# Ranking nanobody variants against Bartonella UPF0102 protein BH12350

An aspartate sits midway along a helix of the UPF0102 protein BH12350 from Bartonella, where both CDR1 and CDR3 of the starting nanobody reached it. Around it, the target presents a mix of small hydrophobic side chains and charged ones. All structures and outcomes here were computed from models of the interface, and none was measured.

Target sequence: MGKTTQKGHRQKSFYRGVRAEKWAAWWLRCKGFHIAEIRFKTKCGEIDLIARRGNLVLIVEVKARSTLAEAMAAVSRVNERRIEAAADIWLARQKDRALLCVRFDLIAILPWRWPQHIPAFFMSNK

Starting nanobody: EVQLVESGGGLVQPGGSLRLSCAASGFTFSDATMSWVRQAPGKGLEWVATIVEYDGIIDYVDSVKGRFTISRDNAKKSLYLQMNSLRAEDTAVYYCAKIQARSRGPYSRGQGTLVTVSS

Here is the predicted structure of the unmutated complex.
């Protein structure tokens, strides 16, 4: 009777101990993005990550949940307005803002799985 | 089409005050984030202040905090910048700008108004 492998427990422990935002930032760097901000705080709201690749700017919410469905459900309409307002503040500060295209993305951090990147998650239907 | 027209610039002595105005048209002003940016002679654009319609949140560059006040009047579709305790380094062309992160529309700014702070 072999014991449950130490590898299995360490993997579970490793994922529980890893900050979701750092894991998401790593994933974006692998996709060629530069991380401009981690936990960008303003009076109107906080953005988990802001990343750039050329003229594309990602405004990213990071949700660590048990399932993708739970991560997607974690967003409220009030939070979207606050995130948009915080993004406006960041964008206003950029010297090249006239060239930038902004997209609002979700990165879900799930147990025992690679990060799930959902582009344009915060699409306004307005 | 978006139109932004700045006014109120001029020559003022150090320590003096000016009030800049920006008349806006061609968009729903009450929904827009508005900002002031400036360009000193021989320098690039520098962000000065932003006012977000949500909760009236206001953000300033550190060098103007306590001296400048941004405000808006949605009924008049106007943006303002009250500048007090002016210094020589505030000399610049000041531009009114519309900011909208979620929009595909282009960044918009006016033609600018010159502020000169000189002894």
């Amino acid at each position: 009777m072999g014991k449950t492998t130490q590898k299995g427990h360490r993997q579970k422990s490793f994922y529980r101990g890893v900050r979701a935002e750092k894991w998401a930032a790593w994933w974006l760097r692998c996709k060629g993005f530069h991380i401009a901000e981690i936990r960008f705080k303003t009076k109107c709201g906080e953005i988990d990550l802001i990343a750039r690749r050329g003229n594309l700017v990602l405004i990213v919410e990071v949700k660590a949940r048990s399932t993708l469905a739970e991560a997607m459900a974690a967003v409220s309409r009030v939070n979207e307005r606050r995130i948009e307002a915080a993004a406006d503040i960041w964008l206003a500060r950029q010297k090249d803002r006239a060239l930038l295209c902004v997209r609002f993305d979700l990165i879900a951090i799930l147990p025992w799985r690679w990060p799930q990147h959902i582009p344009a998650f915060f699409m306004s239907n307005k | 089409e978006v139109q932004l027209v700045e006014s109120g610039g001029g020559l003022v002595q150090p320590g003096g005050s000016l009030r800049l105005s920006c008349a806006a048209s061609g968009f729903t002003f009450s929904d827009a984030t508005m900002s002031w940016v400036r360009q000193a002679p021989g320098k690039g654009l520098e962000w000065v202040a932003t006012i977000v319609e949500y909760d009236g949140i206001i953000d300033y560059v550190d060098s103007v905090k306590g001296r400048f006040t941004i405000s808006r009047d949605n009924a008049k579709k106007s943006l303002y910048l009250q500048m007090n305790s002016l210094r020589a380094e505030d000399t610049a062309v000041y531009y009114c700008a519309k900011i909208q992160a979620r929009s595909r529309g282009p960044y918009s700014r006016g033609q600018g108004t010159l502020v000169t702070v000189s002894s």

Numbering runs sequentially along each chain and follows no antibody scheme. Every mutation was in the binder, and each candidate was built on the running best, initially the starting nanobody.

## 1. Y54→P, I57→L and D59→G

In CDR2, Y54 lay against target R81 and R82 and hydrogen-bonded to the latter, I57 touched target K43 and C44, and D59 formed a salt bridge with target R93. Replacing all three was a large predicted loss. The complex could not be modelled reliably, and any of the mutations might have been responsible.

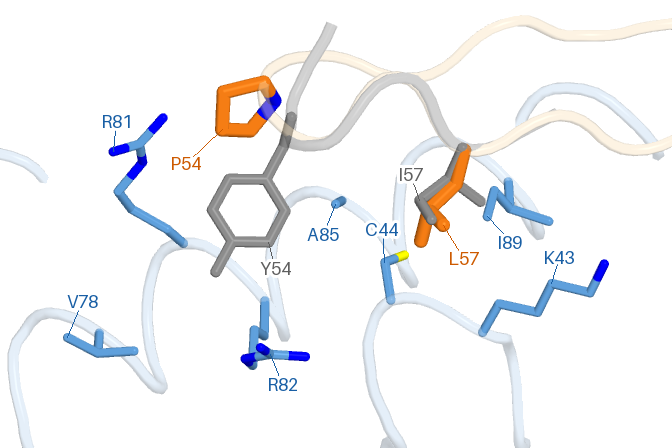
Y54→P and I57→L overlaid on the earlier pose, with old side chains gray, new ones orange, and target residues including K43, C44, R81 and R82 blue. The close-ups each come from a single predicted structure, whose polar contacts are dashed; a bond that most other predictions lack is treated as absent in the text.

## 2. I57→L, Q100→N and R102→E

I57 sat beside target K43 and C44. In CDR3, Q100 grazed target D88 and L91, while R102 rested on target F104 and paired with target E84. This candidate was a far poorer predicted binder, with no dependable placement. A glutamate facing E84 would plausibly be repelled, though that mutation was not isolated.

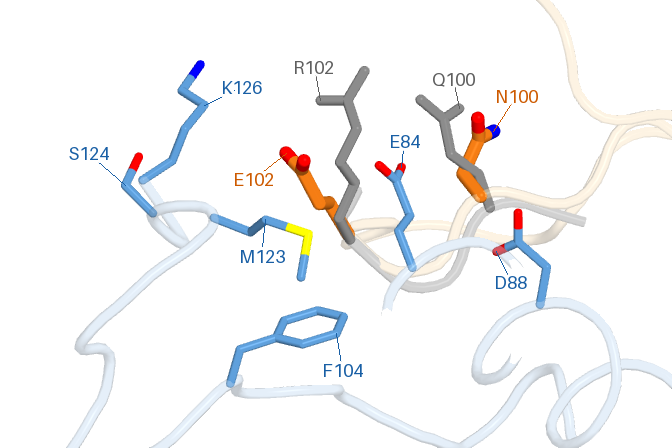
R102→E and Q100→N near target E84, D88 and F104.

## 3. Y54→F, I99→M and Y107→W

Y54 contacted target R81 and R82. In CDR3, I99 nestled against target D88, L91 and A92, and Y107 against target R97 and A98. Although each mutation kept the general character of its side chain, the set was predicted to be very harmful. The binding geometry was too uncertain to show why.

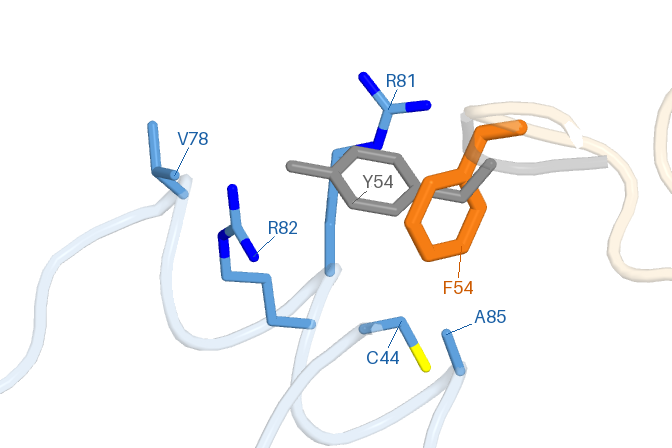
Y54→F overlaid on the earlier pose, near target R81, R82 and A85.

## 4. D59→L

This mutation replaced only the CDR2 aspartate that paired with target R93. The predicted loss was large, and the nanobody had no well-defined position. Leucine is roughly similar in shape but uncharged, which suggests that the salt bridge mattered.

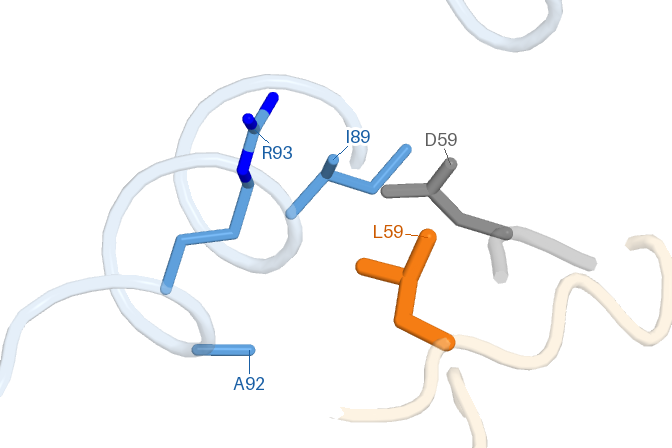
D59→L beside target I89, A92 and R93.

## 5. Q100→M and R102→L

Two CDR3 residues became hydrophobic: Q100, at the fringe of target D88 and L91, and R102, which met target E84 and F104. The result was a much poorer predicted binder, without a trustworthy model of the complex. Leucine cannot pair with E84, a possible cause, but the methionine may have contributed.

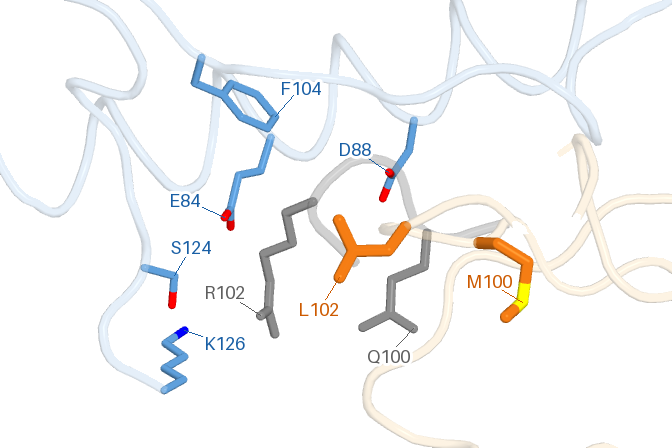
R102→L and Q100→M overlaid on the earlier pose, near target E84, D88 and F104.

## 6. Y54→W, I99→V and A101→P

Y54 leaned on target R81 and R82, and I99 on target D88, L91 and A92. A101 in CDR3 touched target A87 and hydrogen-bonded through its backbone to D88. Together the mutations were predicted to be very harmful. No reliable contacts emerged, but proline lacks the backbone NH that such a bond would normally need, making it one suspect.

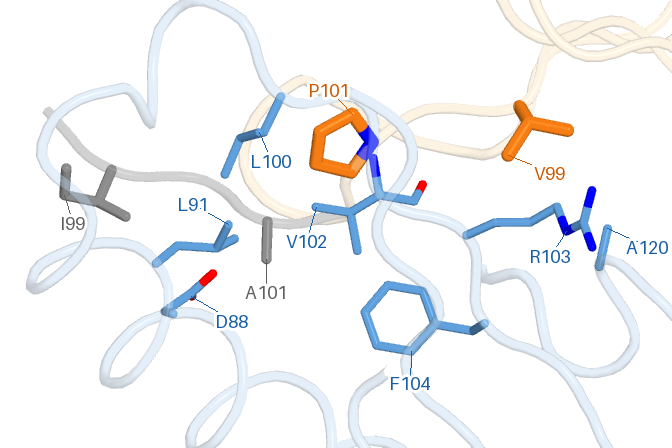
A101→P and I99→V near target D88, L91, V102 and F104.

## 7. V52→L

V52 in CDR2 fitted against A85 and I89 on the target helix. Lengthening it to leucine brought a large predicted loss and left the docking unresolved. Since both residues are hydrophobic, the likely problem was size or branching in a tight space.

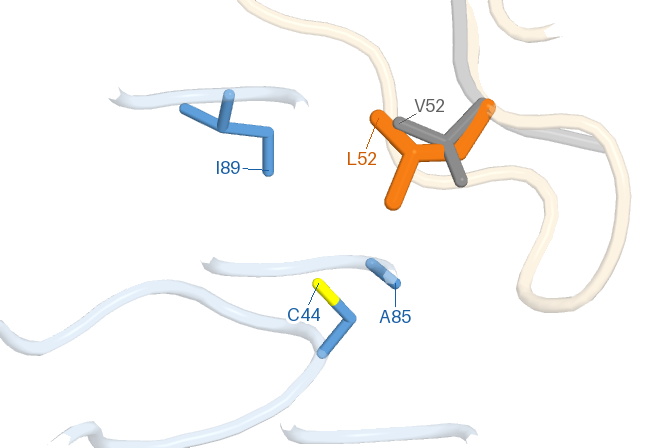
V52→L overlaid on the earlier pose, beside target C44, A85 and I89.

## 8. Y107→F

Y107 lay along target R97 and A98, and this mutation removed only its hydroxyl. The candidate was a poorer predicted binder. The hydroxyl may have offered a useful polar contact in this background, but the model was too uncertain to confirm that.

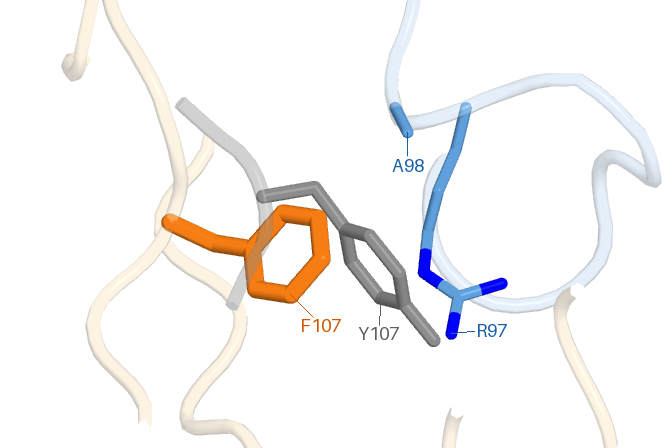
Y107→F beside target R97 and A98.

## 9. I99→L

I99, seated against target D88, L91 and A92, was exchanged for its isomer. That was predicted to be very harmful, and the starting nanobody remained the running best. No convincing bound arrangement was obtained. With volume and hydrophobicity nearly unchanged, side-chain shape probably mattered here.

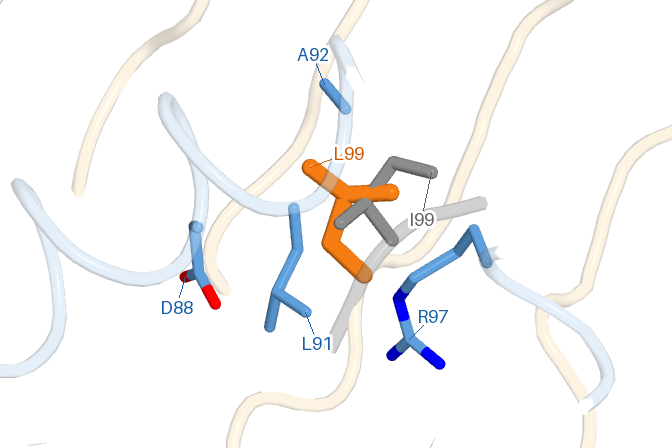
I99→L among target D88, L91, A92 and R97.

## 10. E53→R

This mutation reversed the charge of a CDR2 residue that had no consistent target contact. It was predicted to be helpful, and the candidate became the running best.

R53 lay against target E84 and formed salt bridges with both E84 and target D88, while binder Y54 stopped resting on target R82. The likely explanation is electrostatic: an acid near an acidic stretch of helix gave way to a long, positive side chain able to reach it. A position without contacts can still be within range of useful partners.

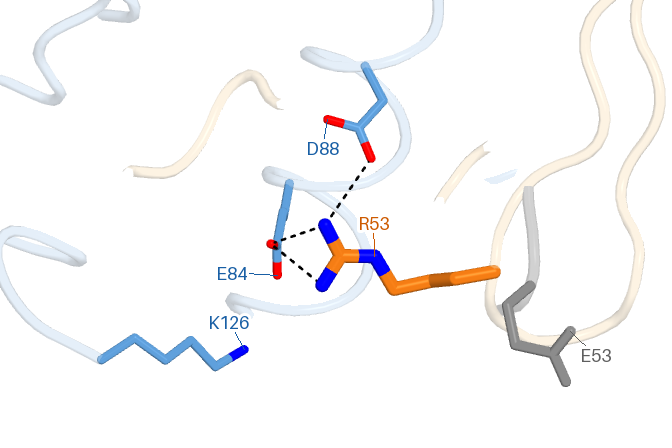
E53→R with target E84, D88 and K126.

## 11. Y54→D and I58→T

Y54 now leaned only on target R81, and I58, also in CDR2, had no regular partner. The pair gave a predicted gain, and both mutations joined R53 in the running best.

D54 formed a salt bridge with R81, while T58 stayed out of contact. Binder R53 traded its close packing with target E84 for contact with R81, bringing like charges together. The aspartate may have helped by both pairing with R81 and offsetting that repulsion, although its effect was not separated from that of T58.

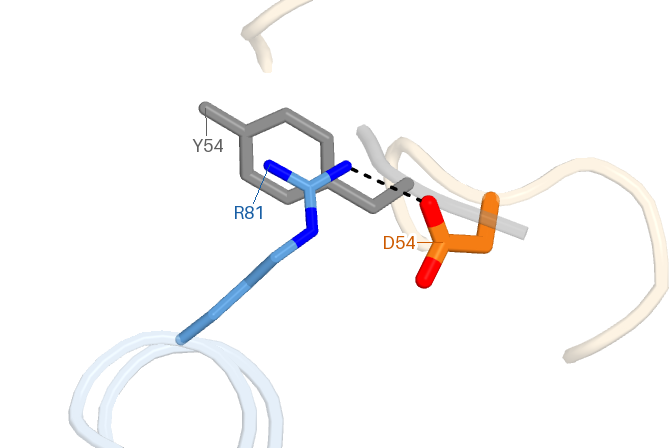
Y54→D beside target R81.

## 12. A101→L

A101 sat against target A87 and D88, with its backbone hydrogen-bonded to D88. Leucine here made a poorer predicted binder and was not kept.

L101 reached target E84, A87, D88, L91 and V102, but the backbone bond was gone. Packing was also lost between binder R53 and target R81, binder I99 and target L91, and binder R102 and target E84. The extra bulk seems to have made its own contacts at the expense of its neighbours.

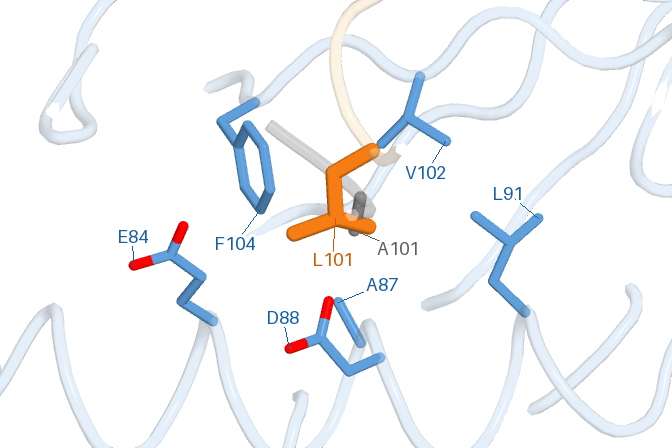
A101→L among target E84, A87, D88, L91 and V102.

## 13. G56→N, Q100→S and Y107→F

G56 in CDR2 had no persistent contact, and Q100 only brushed target D88 and L91. Y107 lay along target R97 and A98, by now also hydrogen-bonding to R97. This candidate was a better predicted binder, and all three mutations were carried forward.

N56 stayed clear of the target, S100 remained marginal, and F107 kept the ring contacts without the hydrogen bond. Binder T50 and A101 lost packing against target A92 and D88, respectively. These contacts do not explain the gain. Because Y107→F alone was a predicted loss in candidate 8, its companions or the altered CDR2 may have made the difference.

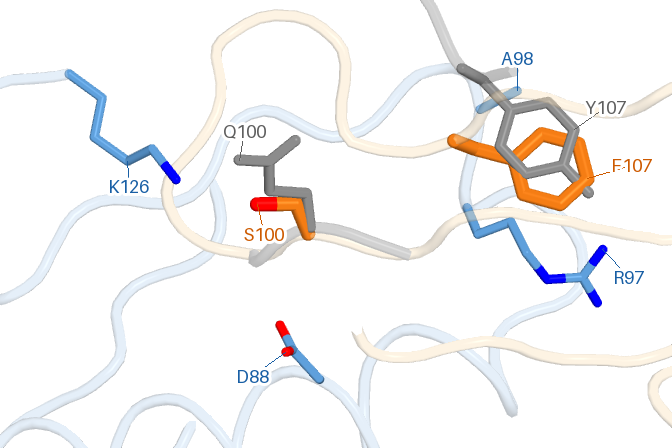
Y107→F and Q100→S with target D88, R97 and A98.

## 14. R53→E and F107→Y

Two positions returned to their starting residues. R53 had paired with target E84 while sitting against target R81, and F107 had covered target R97 and A98. The double reversion was a predicted loss.

E53 formed its own salt bridge with R81, Y107 kept the same ring contacts, and binder I99 exchanged target D88 for R97. Together with candidate 10, this suggests that position 53 did more by engaging the target's acids, though the tyrosine's share is unknown.

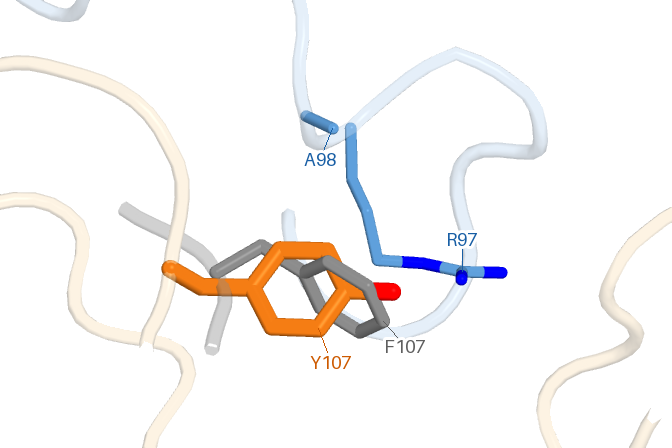
F107→Y beside target R97 and A98.

## 15. T33→R and R53→N

T33 in CDR1 touched and hydrogen-bonded to target D88, while R53 spanned target R81 and E84. Effectively moving the arginine from CDR2 to CDR1 was predicted to be very harmful.

R33 formed salt bridges with E84 and D88 and touched target A85, whereas N53 hardly reached R81. Binder V52 picked up target C44, but in CDR3, I99, R102 and F107 lost their contacts with target D88, F104 and A98, respectively. The new salt bridges apparently could not make up for a less well seated CDR3 and the missing R53.

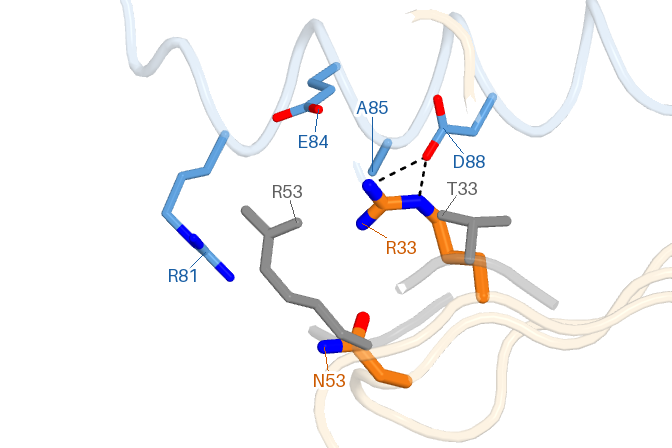
T33→R and R53→N with target R81, E84, A85 and D88.

## 16. V52→L and D59→L

In the running best, V52 contacted target I89 and D59 still paired with target R93. Two leucines made a far poorer predicted binder that could not be placed with any certainty. Each had been a large predicted loss alone, and the mutations adopted since evidently did not make the pair tolerable.

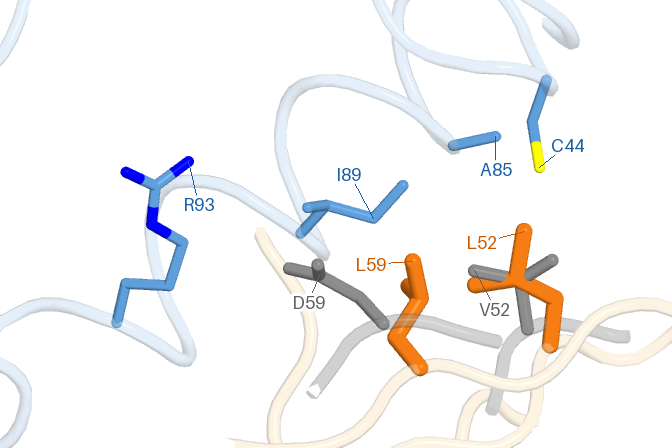
V52→L and D59→L near target C44, A85, I89 and R93.

## 17. S100→N and R102→H

S100 skimmed target D88 and L91. R102 stretched across target E84, F104, M123 and K126, forming a salt bridge with E84. The two mutations were predicted to be harmful.

N100 stayed peripheral. H102 still touched E84, F104 and M123 but lost K126 and the salt bridge. Elsewhere, binder T50 regained target A92, and binder A101 swapped target V102 for D88. Histidine is shorter than arginine and mostly neutral, a plausible cause, although N100 cannot be ruled out.

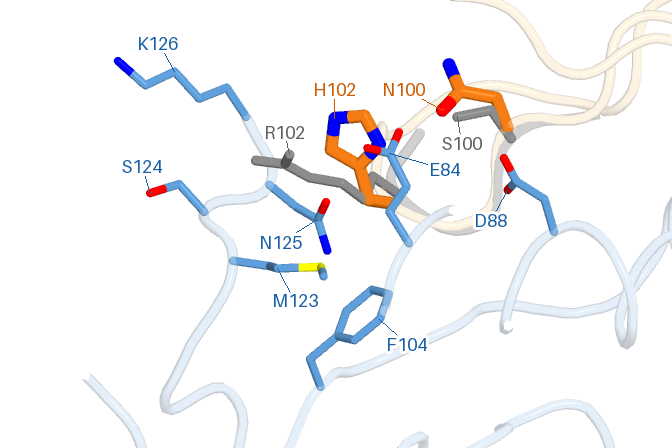
R102→H and S100→N near target E84, D88, F104, M123 and K126.

## 18. D59→L, A101→L and S103→V

D59 paired with target R93, A101 touched target A87 and V102 while bonding through its backbone to target D88, and S103 in CDR3 had no lasting contact. The combination was a large predicted loss, leaving the running best unchanged. Its interface could not be resolved. Both leucines had been unfavorable separately, so little can be inferred about the valine.

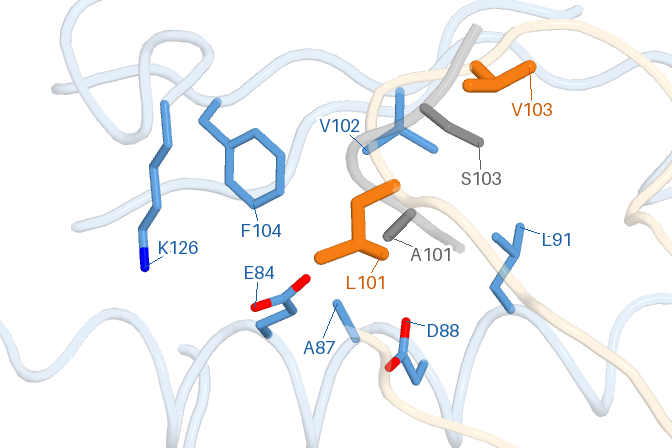
A101→L and S103→V near target E84, A87, D88 and V102.

## The best design and what this target wants

Candidate 13 ranked highest and was a far better predicted binder than the start, with a confidently modelled interface. It carried E53→R, Y54→D, G56→N, I58→T, Q100→S and Y107→F.

Final sequence: EVQLVESGGGLVQPGGSLRLSCAASGFTFSDATMSWVRQAPGKGLEWVATIVRDDNITDYVDSVKGRFTISRDNAKKSLYLQMNSLRAEDTAVYYCAKISARSRGPFSRGQGTLVTVSS

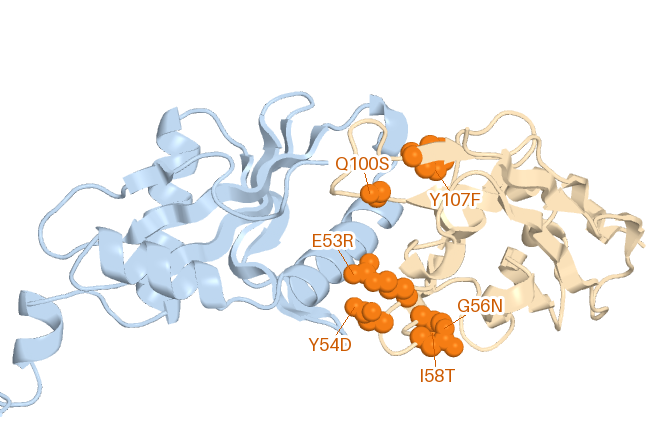
The whole final complex, with the target pale blue, the binder pale orange, and side chains that differ from the start as orange spheres.

The predictions favored a binder that matches the target's alternating charges: aspartate at 54 for target R81, arginines at 53 and 102 for target E84, and aspartate at 59 for target R93. The long side chain of binder R102 also covered target F104, M123 and K126. At the central target aspartate, D88, they favored small residues, with binder T33 and the backbone of binder A101 supplying hydrogen bonds.

For hydrophobic contacts, the models preferred valine at binder position 52 against target I89, and isoleucine at 99 against target L91 and A92. The interface was completed by framework W47 on target A92 and R93, binder I57 on target K43 and C44, and an aromatic ring at binder position 107 on target R97 and A98, where phenylalanine was not shown to be better than tyrosine in itself.

The predictions argued against leucine at binder positions 52, 59, 99 or 101. On the weaker evidence of combined mutations, they also disfavored replacing binder R102 or moving the arginine from 53 to 33. Even new salt bridges or broader packing came with a predicted loss when they displaced several established contacts, particularly in CDR3.